Mutating a minibinder against a MoaD/ThiS family protein

The surface this binder covers on its target, a MoaD/ThiS family protein, takes in a short helix near the N-terminus, a few neighbouring side chains and the stretch leading into the C-terminal tail. The 90-residue binder meets it mainly with helices 2 and 4. All structures and binding outcomes here come from computation, and none is measured.

Target sequence: MAIEVRIPTILRQYTDGQKAVEGSGDTLAKLFADLETRHTGIQARIVDGEQLRRFVNVYLNDEDVRFLDGIDTKLTDGDSITILPAVAGGMA

Starting binder: SQWERDLERVETLNDLSEFILKPAERYFEEIMSERFVEVVGRVARKEPYLLDDFYDLVRELKMMAKNGSEEVKRIIEELFEVLREVEAEQ

A model of the two together, with the target as the first chain:
Amino acid sequence: MAIEVRIPTILRQYTDGQKAVEGSGDTLAKLFADLETRHTGIQARIVDGEQLRRFVNVYLNDEDVRFLDGIDTKLTDGDSITILPAVAGGMA
Amino acid sequence: SQWERDLERVETLNDLSEFILKPAERYFEEIMSERFVEVVGRVARKEPYLLDDFYDLVRELKMMAKNGSEEVKRIIEELFEVLREVEAEQ
């Protein structure tokens, strides 16, 4: 299974400067656990327990996963994940 | 404060990214300052081969600042300006 994961600059210290990396997993949670095996420390910046950190947004293709099943969102081979920082301070 | 000390130790793009990640959840408005602009310019001049990544970082900061104060938005513009200066020096 090959999922493309686009990495924001703010997290590229965890990917040796790579703008995109490959991962695998049949859910978003499993994908981030897989990334952690090669990119130590990255999971903690994305996930807090069993939910996404408020400081990041995650998109499956073009859709914010918070409007899908969050960390439990199912993934298919060839999907594209984009990680971006969220609006700071949680202010709307 | 600790983040003010951390800012003074920033020397690379990776240091800058880590600096932003640590305090941004609480202190984003405070770290977006004239001193921060100066540090970004200094670091970008030391690593001009990463200039595209610095532009990406400032775009990410702009997104983070979407609902920020007018002062924060002004600092974002200054960040773009300093990167253009660095680019022109190349």
């Amino acid at each position: 299974m090959a999922i493309e994961v686009r990495i924001p600059t703010i997290l590229r210290q965890y990917t040796d400067g790579q703008k995109a990396v490959e991962g695998s997993g049949d859910t978003l949670a499993k994908l981030f656990a897989d990334l952690e095996t090669r990119h130590t420390g990255i999971q903690a910046r994305i996930v807090d327990g069993e939910q996404l950190r408020r400081f990041v947004n995650v998109y499956l293709n073009d859709e914010d996963v918070r409007f899908l099943d969050g960390i439990d969102t199912k993934l298919t081979d060839g999907d594209s994940i984009t990680i971006l920082p969220a609006v700071a301070g949680g202010m709307a | 404060s600790q983040w003010e000390r951390d800012l003074e130790r920033v020397e690379t793009l990776n240091d800058l990214s880590e600096f932003i990640l640590k305090p941004a959840e609480r202190y984003f408005e405070e770290i977006m300052s004239e001193r921060f602009v100066e540090v970004v310019g200094r670091v970008a001049r030391k690593e001009p081969y990463l200039l595209d990544d610095f532009y990406d970082l400032v775009r990410e900061l702009k997104m983070m600042a979407k609902n920020g104060s007018e002062e924060v938005k002004r600092i974002i513009e200054e960040l773009f300006e300093v990167l253009r200066e660095v680019e022109a020096e190349q």

Each round mutates the best design so far, which I call the reference, and is compared with it.

If you make E47Q and D52S in this binder, predicted binding goes up. Binder position 47, in a loop, has no steady target contact either way. On helix 4, Asp52 has none either, while Ser52 just grazes target Lys19. That explains little, and neither mutation can take the credit alone. Both are carried forward.

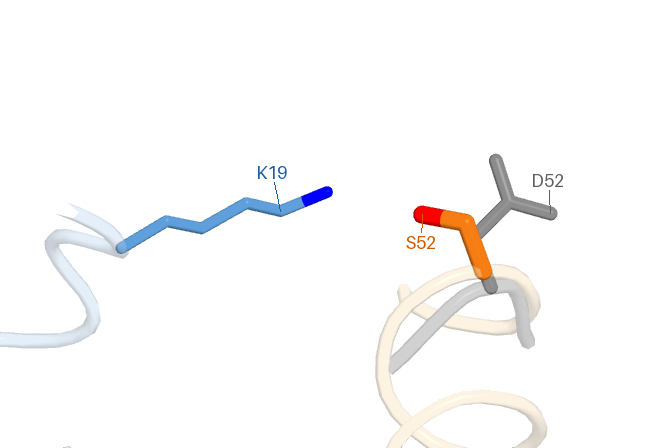
D52S beside target Lys19, with the old side chain gray, the new one orange and target residues blue. Only one of the repeated predictions is pictured each time, with dashes for its possible hydrogen bonds; only those that persist from model to model count as bonds in the text.

In round 2, the L21R and M64R variant is predicted to reduce affinity sharply. Binder Leu21 on helix 2 lies against target Ile10, Arg45 and Phe55, and Met64 on helix 4 against target Phe55 and Pro85. The variant has no reliable binding pose, plausibly because two charges land on a largely greasy patch.

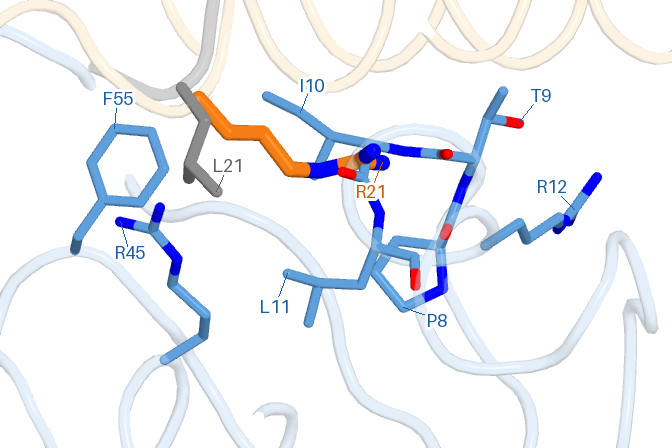
L21R overlaid on the reference pose, near target Ile10, Arg45 and Phe55.

When you put S17N, E60D and G68A into the binder, predicted affinity falls steeply. Binder Ser17 on helix 2 hydrogen-bonds to the backbone of target Thr9. Glu60 on helix 4 bonds to that threonine and to the backbone of both it and Ile10, while loop residue Gly68 has no steady contact. The variant cannot be placed confidently. Aspartate may be too short for those bonds, though it is only one suspect.

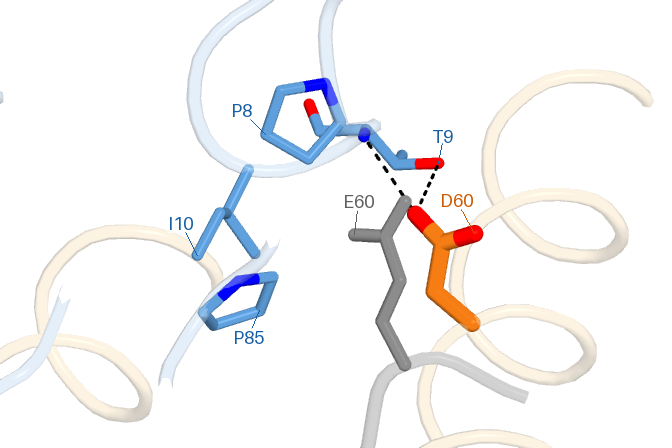
E60D with target Pro8, Thr9, Ile10 and Pro85.

Round 4 brings L21Y, A24G and E60D, and the computed outcome is a large decline. Binder Ala24 on helix 2 rests on target Phe55, so glycine would remove packing and could loosen the helix. Tyrosine may crowd the space Leu21 fills, and Glu60 is shortened again. No dependable pose emerges to separate these effects.

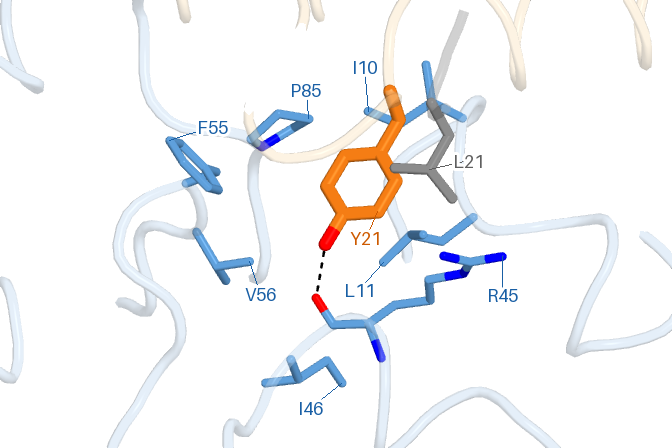
L21Y among target Ile10, Leu11, Arg45 and Phe55.

The S17V and E60T variant is likely to bind far less avidly than the reference. Both original side chains hydrogen-bond to target Thr9. Valine has no hydroxyl, and threonine lacks glutamate's reach and charge, which may be why the modelled complex becomes uncertain.

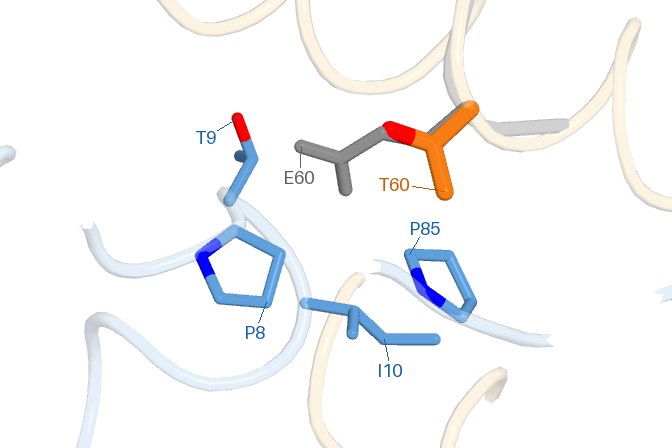
E60T overlaid on the reference pose, with target Pro8, Thr9, Ile10 and Pro85.

If you make M63L and N67V, binding is expected to go down. At binder position 63 on helix 4, leucine still meets target Leu84, and in the following loop Val67 still meets target Val87. The losses are elsewhere: binder Phe28 and Met64 lose their contacts with target Ala88, and binder Lys66 leaves Val87. The branched replacements may shift how the target's tail lies.

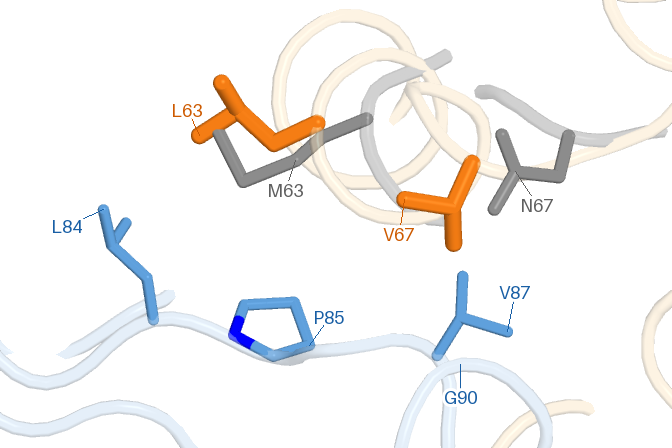
M63L and N67V with target Leu84, Pro85, Val87 and Gly90.

In round 7, the combination of I20V, L21M and L57K is strongly affinity-reducing in the prediction. Binder Ile20 and Leu21 on helix 2 cover target Ile10, and Leu57 on helix 4 leans on target Thr9. The variant finds no convincing pose. Reshaping this hydrophobic cluster while adding a charge could be responsible.

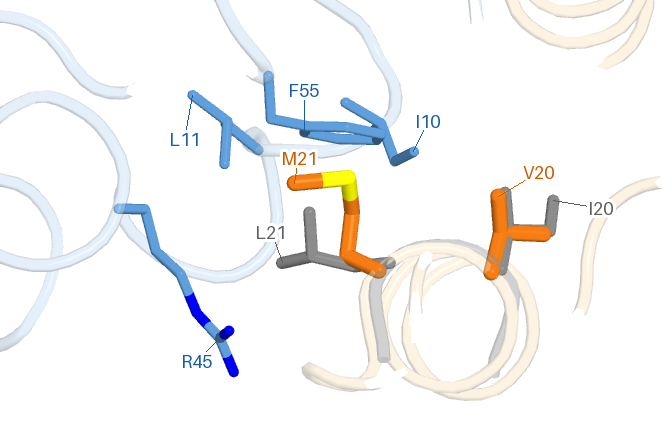
L21M and I20V overlaid on the reference pose, near target Ile10, Leu11, Arg45 and Phe55.

When you put in S17N and F28Y, modelled affinity drops a long way. Binder Ser17 sits against target Thr9 and Ile10, and Phe28 on helix 2 touches target Ala88. The new contacts are too uncertain to read. Both asparagine and valine are bigger than serine, so room at 17 may be limited, though neither is tried alone.

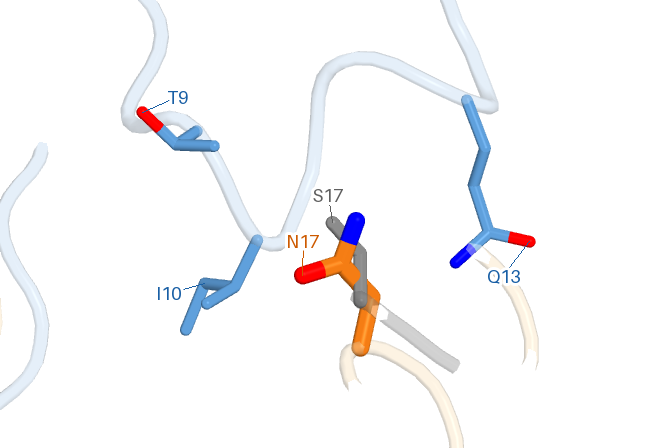
S17N with target Thr9, Ile10 and Gln13.

Round 9 combines L13A, E25Y and E60D, and predicted binding declines severely. On binder helix 2, Leu13 touches target Thr9, while Glu25 pairs with target Arg53 and lies against Phe55 and Met91. Alanine offers less packing, tyrosine no charge and aspartate less reach. Any of these could explain why no trustworthy pose remains.

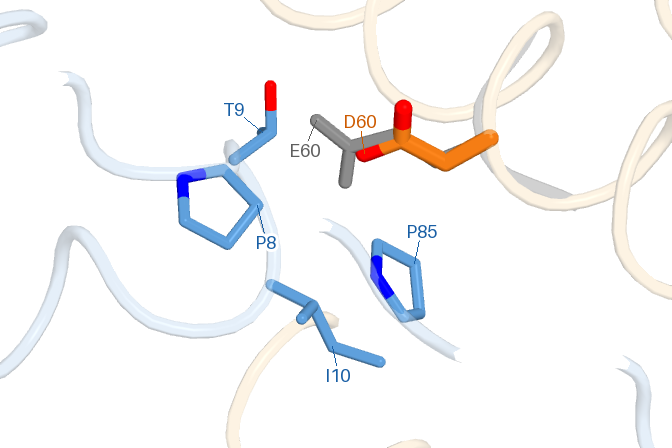
E60D overlaid on the reference pose, beside target Pro8, Thr9, Ile10 and Pro85.

The L21Y and D56V variant is expected to bind much more weakly than the reference. Binder Asp56 on helix 4 forms a salt bridge with target Arg12, which valine cannot do, and the bulky tyrosine again replaces the leucine over target Ile10. The pose is unresolved, so the blame cannot be divided.

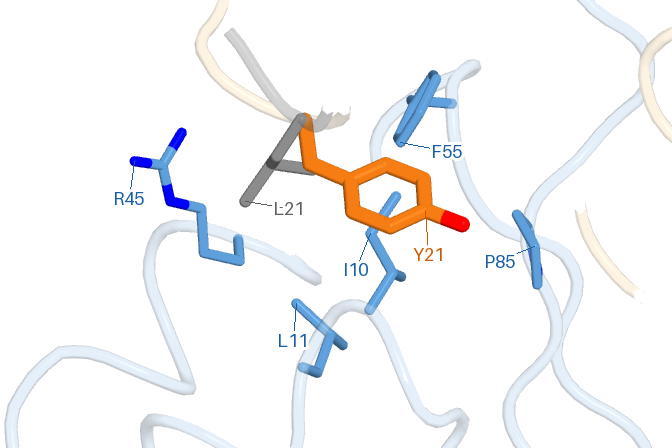
L21Y overlaid on the reference pose, near target Ile10, Arg45 and Phe55.

If you make L57E alone, predicted binding goes far down. Binder Leu57 gives target Thr9 a nonpolar surface to rest on, and with glutamate the binder has no credible placement. A partly buried charge is probably costly here, since it must shed water.

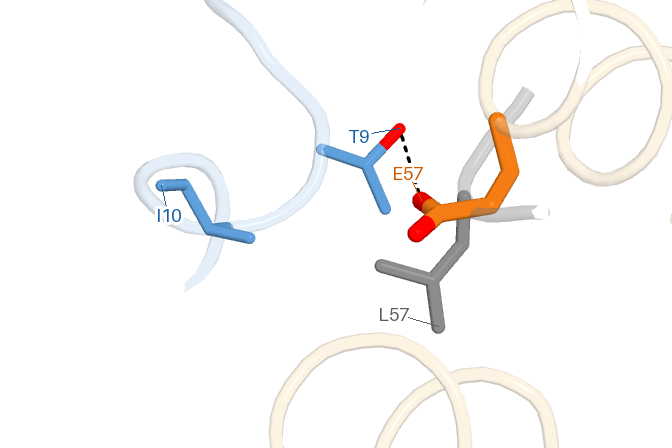
L57E with target Thr9 and Ile10.

In round 12, the E8D, E11K and P23F variant is predicted to enhance affinity greatly. These binder positions, in helix 1, a loop and helix 2 respectively, have no steady target contact before or after. Elsewhere, binder Glu25 gains a salt bridge with target Arg54, while Lys66 and Asn67 let go of target Val87. Removing a proline may steady helix 2, but no variant isolates that. All three join the reference.

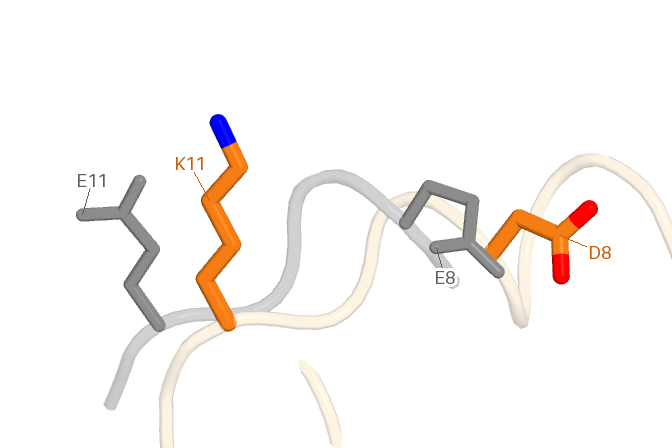
E8D and E11K, with no target residue close enough to draw.

When you put E18L and E25R into helix 2, computed affinity falls. Binder Glu18 hydrogen-bonds to target Gln13 and pairs with Arg45, whereas leucine only brushes those two and Tyr14. Binder Arg25 touches target Phe55 but puts a positive charge by Arg54, formerly a salt-bridge partner. This edge of the target seems to prefer acids.

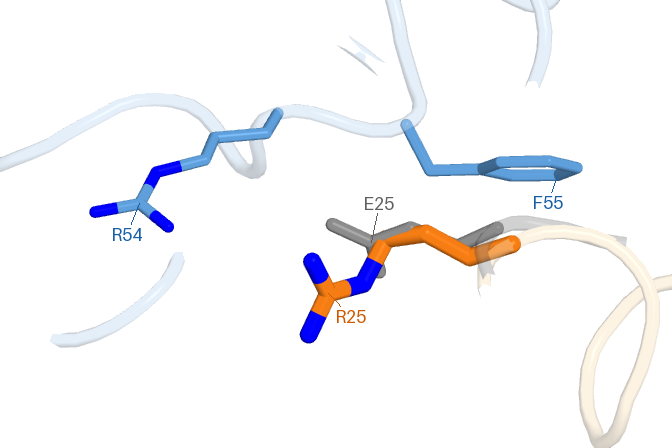
E25R with target Arg54 and Phe55.

Round 14 makes one mutation, Y55W, and the predicted outcome is an improvement. Neither ring at this position on binder helix 4 steadily touches the target. The backbone of binder Asp53 gains a hydrogen bond to target Thr9, and Glu60 loses its bond to the target Ile10 backbone. Tryptophan may act indirectly, by adjusting how the helix sits. It is carried forward.

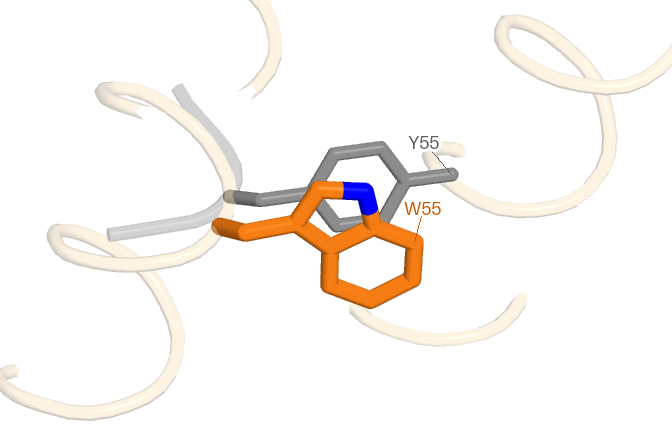
Y55W, with no target residue near enough to draw.

The L21Q and E60L variant is likely to bind far less well than the reference. Binder Leu21 now contacts target Ile10, Leu11, Arg45 and Phe55, and Glu60 still bonds to Thr9. The mutations make a greasy contact polar and a polar contact greasy, which could account for the lack of any firm pose.

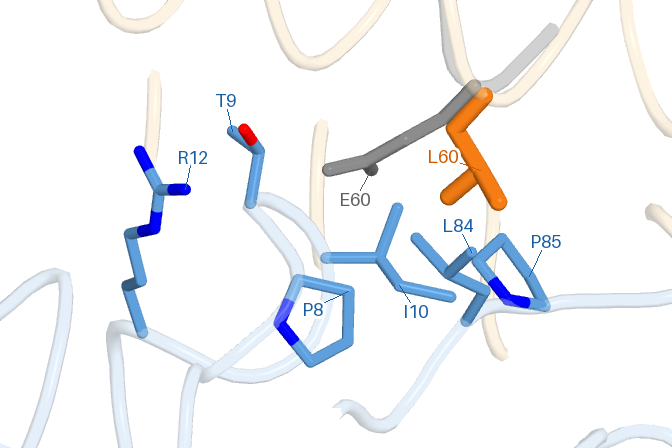
E60L overlaid on the reference pose, near target Pro8, Thr9, Ile10 and Pro85.

If you make E60M by itself, modelled binding goes down heavily. Binder Glu60 fits against target Pro8, Thr9 and Pro85. Methionine has similar length but cannot reproduce the hydrogen bonds to Thr9, and no reliable complex forms. Filling the space appears insufficient.

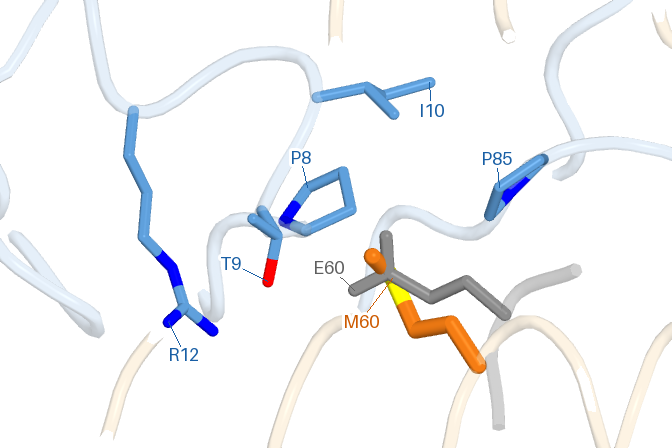
E60M with target Pro8, Thr9, Ile10, Arg12 and Pro85.

In round 17, L57K alone is strongly affinity-reducing in the model. The lysine keeps leucine's contact with target Thr9 and even adds a hydrogen bond to it. However, binder Leu13 and Asp53 lose their contacts with Thr9, and binder Ser52 loses a hydrogen bond to target Lys19. Taken with L57E, this suggests that neither charge suits the position.

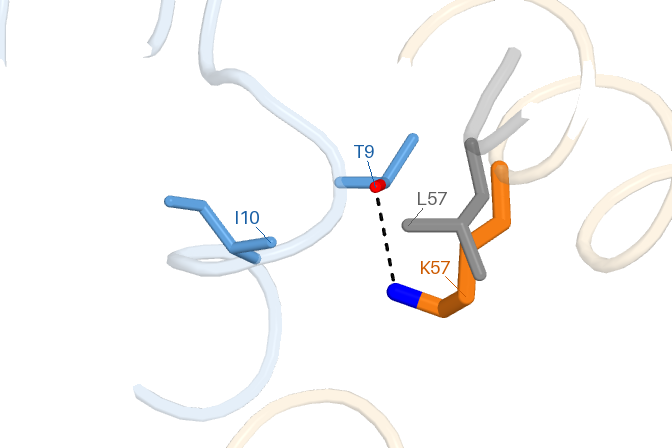
L57K with target Thr9 and Ile10.

When you put E60K into the binder, predicted affinity plunges. Lysine's amine cannot accept hydrogen bonds from target Thr9 as the Glu60 carboxylate can, and the pose is again indeterminate. Considering every replacement tried here, the site probably needs both an acidic group and glutamate's reach.

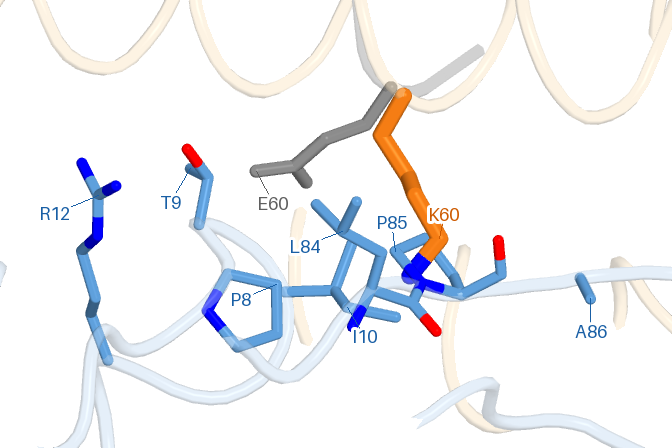
E60K overlaid on the reference pose, near target Pro8, Thr9, Arg12 and Pro85.

The best design overall comes from round 14 and carries E8D, E11K, P23F, E47Q, D52S and Y55W. It has a confidently modelled interface and is predicted to bind far better than the starting binder.

Final binder: SQWERDLDRVKTLNDLSEFILKFAERYFEEIMSERFVEVVGRVARKQPYLLSDFWDLVRELKMMAKNGSEEVKRIIEELFEVLREVEAEQ

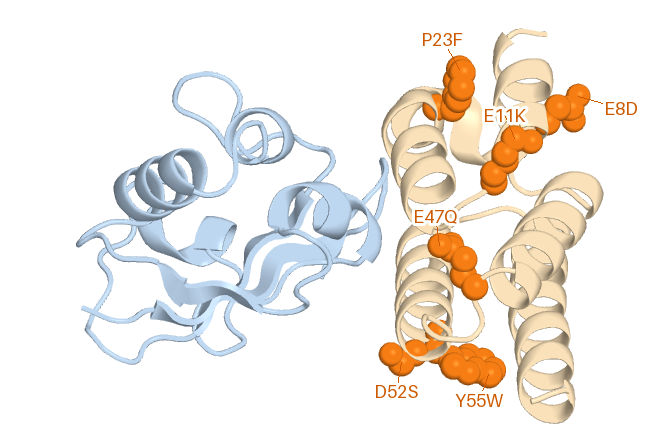
The whole final complex, with the target pale blue, the binder pale orange and side chains that differ from the start as orange spheres.

For this target, the predictions favor glutamate at binder position 60, hydrogen-bonded to target Thr9, with nonpolar Leu57 beside it. Single mutations support both. Combined mutations suggest, less firmly, keeping a small Ser17 and hydrophobic Leu13, Ile20, Leu21, Ala24 and Met64 over target Thr9, Ile10, Phe55 and Pro85, along with binder Met63 and Asn67 by the target's tail. Around that core they favor acids: binder Glu18 facing target Arg45, Glu25 near target Arg54 (although that salt bridge is absent from the final model), and Asp53 and Asp56 facing target Arg12 and Lys19.

The things to avoid are replacing Glu60, putting charge into the hydrophobic cluster and setting a basic residue against the target's arginines. The predicted gains come from positions with little or no direct contact, so the results favor preserving the core and varying the residues that support it.